Engineer: The target is a CapF C-terminal domain-containing protein from the Microgenomates group, annotated for capsular polysaccharide assembly. This sequence may be just one domain of it: MKPALLNPTYIRRDKRGDFFEMLNGSNWENLSYGKMKKGAVIGNHYHKKTYVFFFILSGSATVVTLNVKTSAGDSFTLSDNEGIWFEPYVTHAVVFKKESMFLMGKSIAYDKDNPDTYEYMVVEGK

The starting binder is a nanobody, numbered sequentially along its chain: QVQLVESGGGLVQPGRSLRLSCAASGYPLSKFWNAWYRQAPGKQRELVASILDEDFIDYADSVKGRFTISRDNGKNTVYLQMNSLKPEDTAVYYCNVNANGYWGQGTQVTVSS

Where does it sit?

Analyst: On target strands that include T62, V64, L66, S71, G73 to S75 and V95, and on loop residues K97 and Y120 to E124. Every structure and binding outcome here comes from a prediction model, and none is measured.

Engineer: The first round is Y59→P, in the binder's CDR2. What happens?

Analyst: It is predicted to be damaging. Y59 has no lasting contact with the target, yet with proline the binder cannot be placed confidently. Contacts don't explain this, though proline may distort the local backbone. The starting design remains the running best.

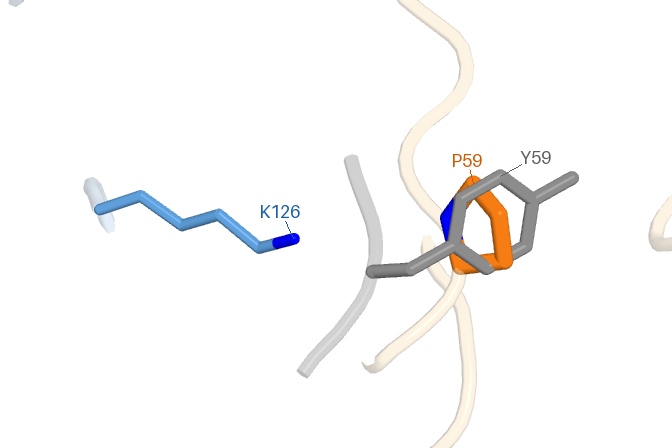
Y59→P near target K126, with the old side chain gray, the new one orange and target residues blue. Only one of the repeated predictions is pictured each time, with dashes for its possible hydrogen bonds; the discussion ignores those that don't recur across predictions.

Engineer: What about Y102→G in CDR3?

Analyst: That is inferior by the score, so Y102 stays. The tyrosine only grazes target S71, but glycine leaves the binding pose uncertain. Losing the whole side chain may make the loop too flexible.

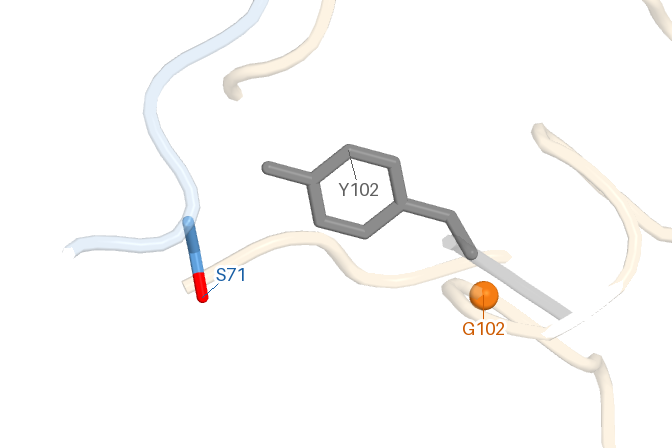
Y102→G beside target S71.

Engineer: And reversing a charge in CDR1, with K31→D?

Analyst: The substitution is predicted to be neutral. K31 forms a salt bridge with target D74 and a backbone hydrogen bond to target S75. Aspartate keeps only the hydrogen bond, which suggests the salt bridge contributes little. The running best retains K31.

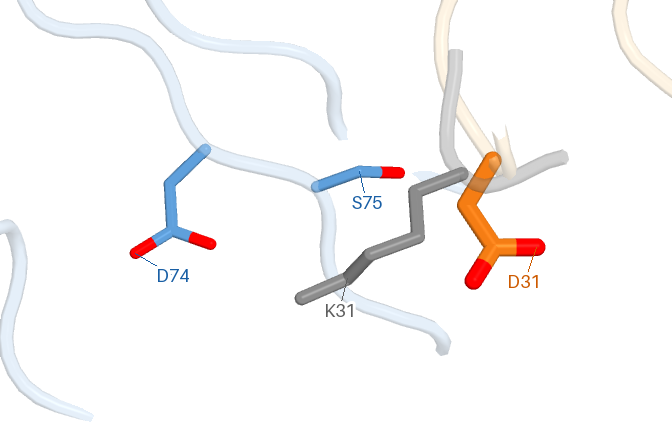
K31→D with target D74 and S75.

Engineer: How does W33→I, also in CDR1, fare?

Analyst: The predicted effect is negative. W33 lies against target V123 and E124, and the isoleucine variant has no reliable placement. A smaller, branched side chain probably cannot cover the same surface as the broad ring. W33 is kept.

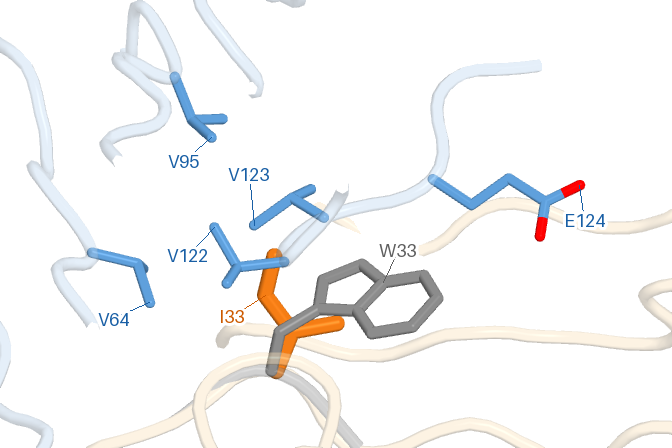
W33→I laid onto the earlier pose, with target V64, V95 and V122 to E124.

Engineer: Suppose CDR1 takes K31→Y.

Analyst: That is predicted to be deleterious and is dropped. Lysine's links to target D74 and S75 give way to an uncertain pose. Since aspartate is tolerated here, the bulky ring is a likelier cause than the loss of positive charge.

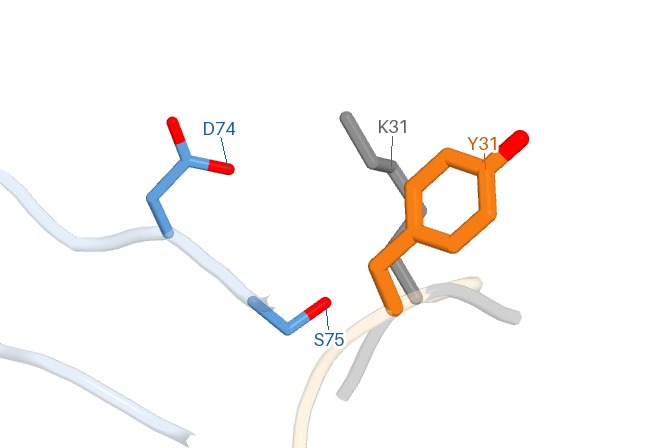
K31→Y with target D74 and S75.

Engineer: What does the neighbouring F32→E do?

Analyst: The modelled interaction gets weaker, and F32 stays. Its ring rests on target G73, D74 and S75, whereas glutamate yields no convincing arrangement. A negative charge at this spot may be repelled by D74.

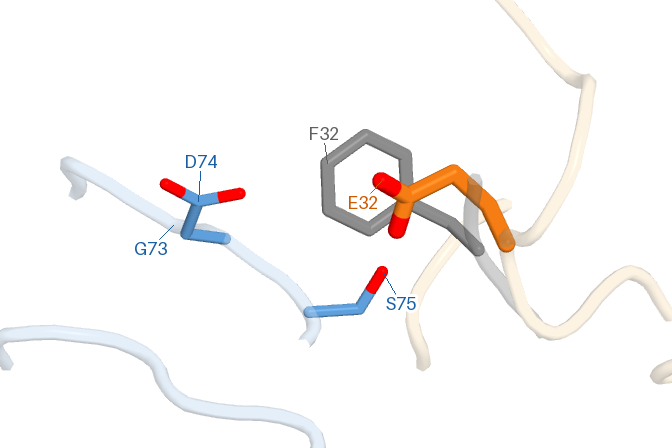
F32→E laid onto the earlier pose, with target G73, D74 and S75.

Engineer: And N100→I in CDR3?

Analyst: It is inferior by the score and is set aside. N100 leans on target Y120, pairs backbone to backbone with target M121, and also hydrogen-bonds to that backbone. With isoleucine the pose is unresolved, perhaps because its side chain cannot satisfy an exposed polar backbone group.

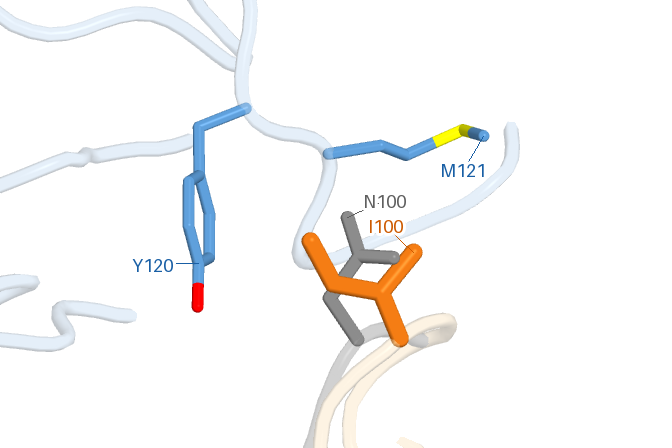
N100→I with target Y120 and M121.

Engineer: What comes of D53→Q in CDR2?

Analyst: It is predicted to be damaging, so D53 remains. The aspartate forms a salt bridge with target K97, which neutral glutamine cannot do, and the variant has no dependable pose. This charge pair seems to matter more than the one at binder position 31.

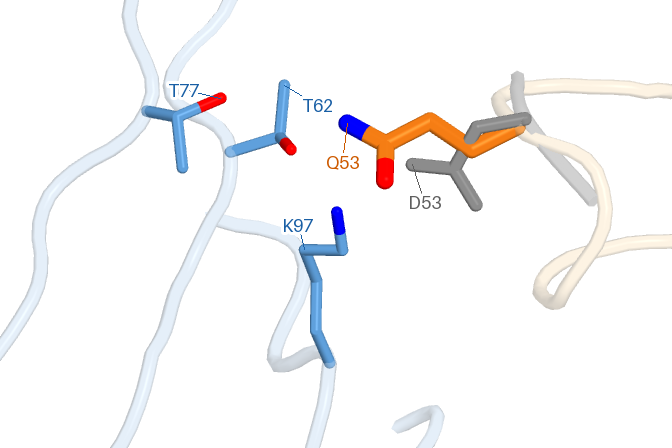
D53→Q laid onto the earlier pose, with target T62, T77 and K97.

Engineer: How about N98→L in CDR3?

Analyst: The substitution is predicted to be beneficial, and it enters the running best. Asparagine only brushes target V64, M121 and V122. Leucine settles against V122, and binder N100 gains contact with M121. A nonpolar side chain plausibly suits this hydrophobic patch better than an amide, which is costly to take out of water.

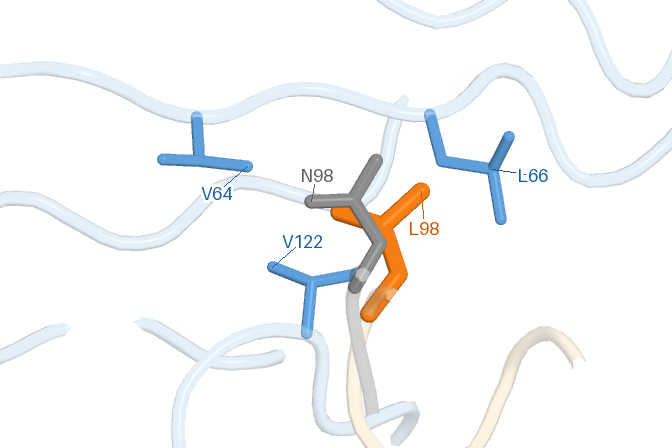
N98→L with target V64, L66 and V122.

Engineer: With L98 in place, what does G101→A do in the same loop?

Analyst: The modelled interaction gets stronger, and A101 is carried forward. Glycine scarcely reaches target Y120 and M121, while alanine rests on Y120. Elsewhere, binder Y27 gains a hydrogen bond to the backbone of target S71, and binder N100 loses a backbone hydrogen bond to Y120. The added methyl may fill a small gap and steady the loop.

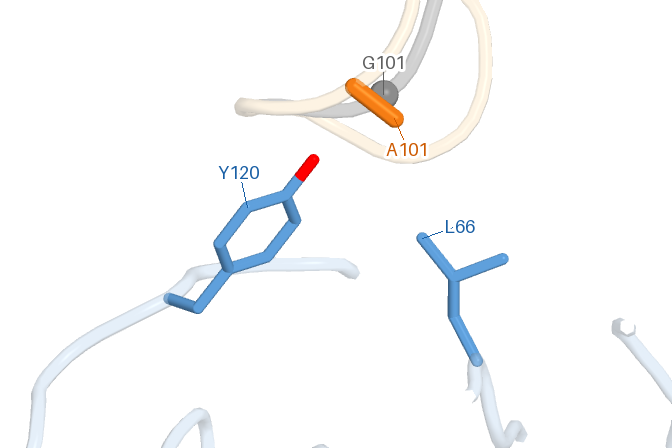
G101→A with target L66 and Y120.

Engineer: What is the result for N100→K?

Analyst: The predicted effect is strongly negative, so N100 stays. Lysine keeps the backbone pairing and packing with target M121, but loses the additional hydrogen bond to it and the contact with target Y120. Backbone pairing alone appears insufficient, and a long, charged side chain seems a poor fit.

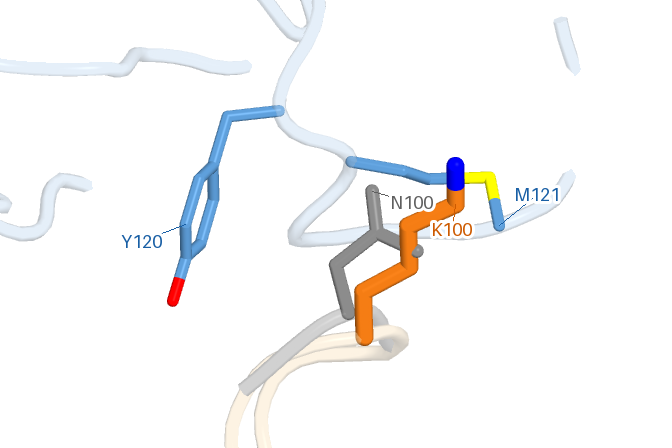
N100→K with target Y120 and M121.

Engineer: This round combines F32→W, L52→P and L98→V across the CDRs. How does it go?

Analyst: It is far inferior by the score, and none is kept. In the running best, F32 contacts target G73 and D74, L52 contacts target T62 and V95, and L98 contacts target V122. The variant cannot be positioned reliably. Extra bulk, a constrained backbone or a shorter reach could each contribute, and this round cannot separate them.

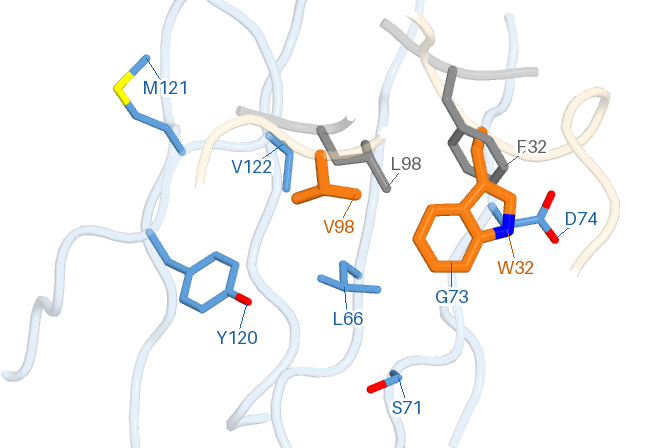
F32→W and L98→V, with target residues including G73, D74 and V122.

Engineer: And Y102→K in CDR3?

Analyst: It is predicted to be deleterious, leaving Y102 in place. Tyrosine lightly touches target L66 and S71, while lysine makes no persistent contact. Together with the glycine result, this suggests that a ring is useful beside the nonpolar L66.

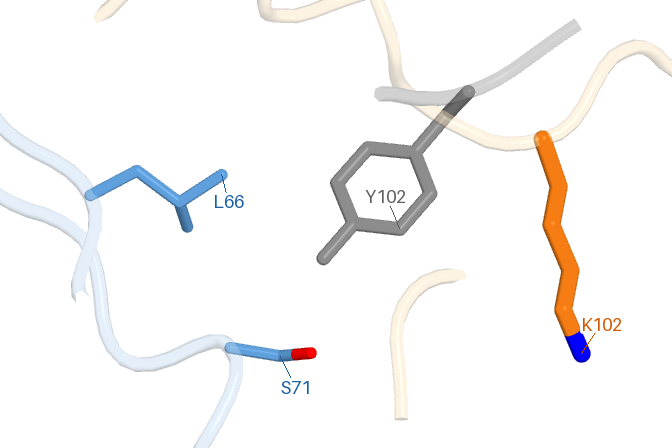
Y102→K with target L66 and S71.

Engineer: What about F56→L in CDR2?

Analyst: The modelled interaction gets weaker, so F56 is retained. Phenylalanine spans target G39 and V95, but leucine reaches only V95. Hydrophobic character alone is apparently not enough, and the ring's length and flat face may matter.

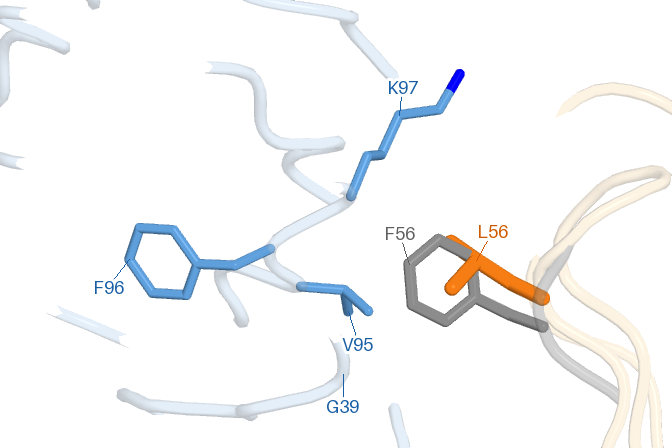
F56→L with target G39, V95, F96 and K97.

Engineer: How does N100→T in CDR3 turn out?

Analyst: It is predicted to be advantageous and joins the running best. Threonine preserves the contact with target Y120 and the hydrogen bonding to target M121, although packing against M121 is lost. The contacts alone don't explain the gain. Set against isoleucine and lysine, a short polar side chain seems preferred, and threonine's branching may help hold the backbone in place.

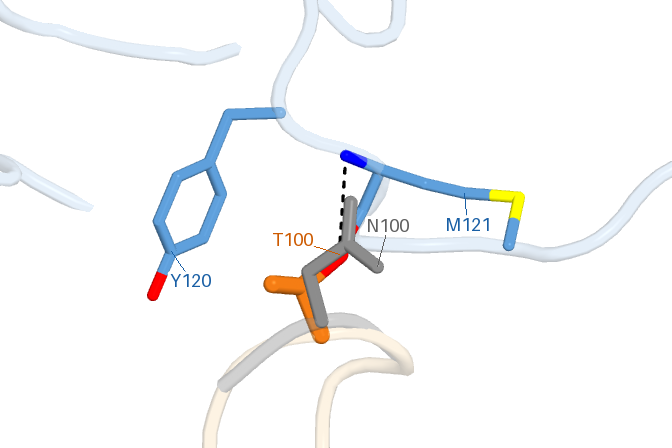
N100→T with target Y120 and M121.

Engineer: Now take Y27→T in CDR1, with L98→W and A101→D in CDR3.

Analyst: The combination is predicted to be severely damaging and is discarded. Beforehand, Y27 hydrogen-bonds to the target backbone at S71 and G73, L98 sits on target V122, and A101 skims target L66 and Y120. Afterwards there is no trustworthy pose. Tryptophan may crowd the patch, or aspartate may bring charge into nonpolar surroundings, but no single substitution can be blamed.

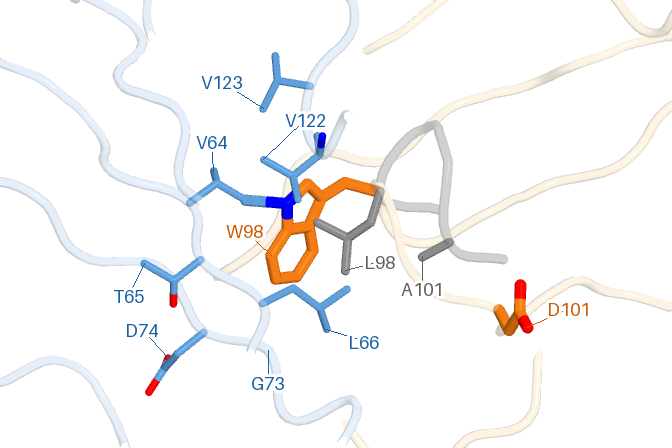
L98→W and A101→D, with target residues including V64, L66 and V122.

Engineer: And Y27→S and F32→T in CDR1, with Y102→F in CDR3?

Analyst: That set is superior by the score, and all of it is carried forward. S27 gives up the hydrogen bonds to target S71 and G73, and T32 the packing against target G73 and D74, leaving neither in steady contact. F102 presses on target L66 and S71, which tyrosine only brushed.

Elsewhere, binder K31 gains packing with target D74 and backbone pairing with target S75, binder D55 comes against target K97, and binder F56 leaves target G39. Smaller CDR1 residues may let that loop settle, and phenylalanine may suit L66 better, but the credit cannot be divided.

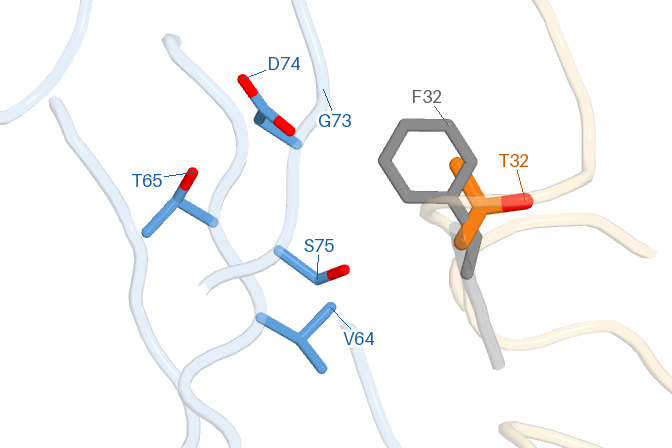
F32→T with target V64, T65 and G73 to S75.

Engineer: What does L98→V do on its own?

Analyst: The modelled interaction gets much weaker, so L98 stays. Leucine's contact with target V122 is replaced by an uncertain pose. Valine is also hydrophobic, but it is shorter and branches nearer the backbone, so it probably cannot reach as well. It may also have contributed to the earlier combined loss.

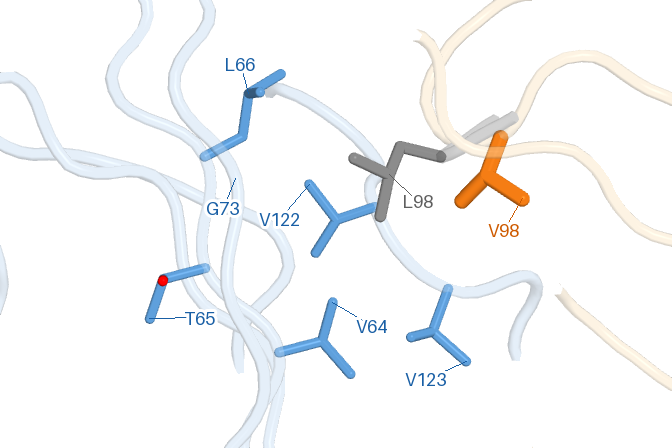
L98→V with target residues including V64, L66, V122 and V123.

Engineer: And the adjacent A99→Y?

Analyst: It is predicted to be highly deleterious, and A99 is kept. Alanine fits against target M121 and V122. Tyrosine touches both and adds target E124, so lost contacts at this position don't explain the result. The large ring may strain the fit of CDR3 right beside its backbone pairing.

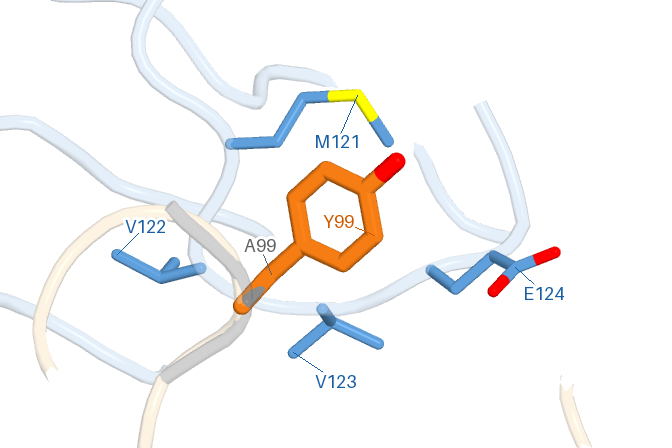
A99→Y with target M121 to E124.

Engineer: Which design is best overall?

Analyst: The one carrying Y27→S, F32→T, N98→L, N100→T, G101→A and Y102→F. It is far superior to the start by the score, and its interface is predicted with moderate confidence. Its sequence is: QVQLVESGGGLVQPGRSLRLSCAASGSPLSKTWNAWYRQAPGKQRELVASILDEDFIDYADSVKGRFTISRDNGKNTVYLQMNSLKPEDTAVYYCNVLATAFWGQGTQVTVSS

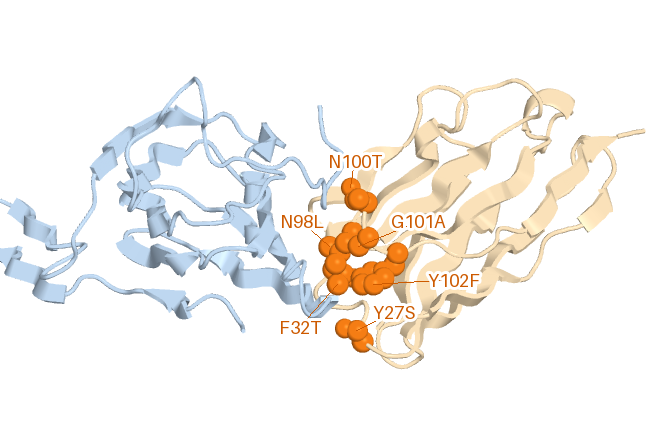
The final complex, with the target pale blue, the binder pale orange and side chains that differ from the start as orange spheres.

Engineer: So what does this target want from a binder?

Analyst: The predictions favor a closely fitted CDR3 along target Y120 to V122. That means leucine at binder position 98, small alanines at 99 and 101, and a short polar residue at 100, preferably threonine, hydrogen-bonded to the backbone of target M121. At 102 they favor an aromatic ring facing target L66 and S71.

Outside CDR3, they favor binder W33 on target V123 and E124, binder F56 on target V95, and binder D53 paired with target K97. In the final model, binder D55 also pairs with K97, L52 covers target T62, V64 and V95, and framework Y37 and L47 meet target E124, though none of these is tested alone. Binder position 31 seems not to need its positive charge, and 27 and 32 can be small, at least alongside F102.

The predictions disfavor shrinking the rings at binder positions 33 and 56, shortening 98 to valine, and placing tyrosine at 31 or 99. They also argue against glutamate at 32, glutamine at 53, proline at 59, isoleucine or lysine at 100, and glycine or lysine at 102.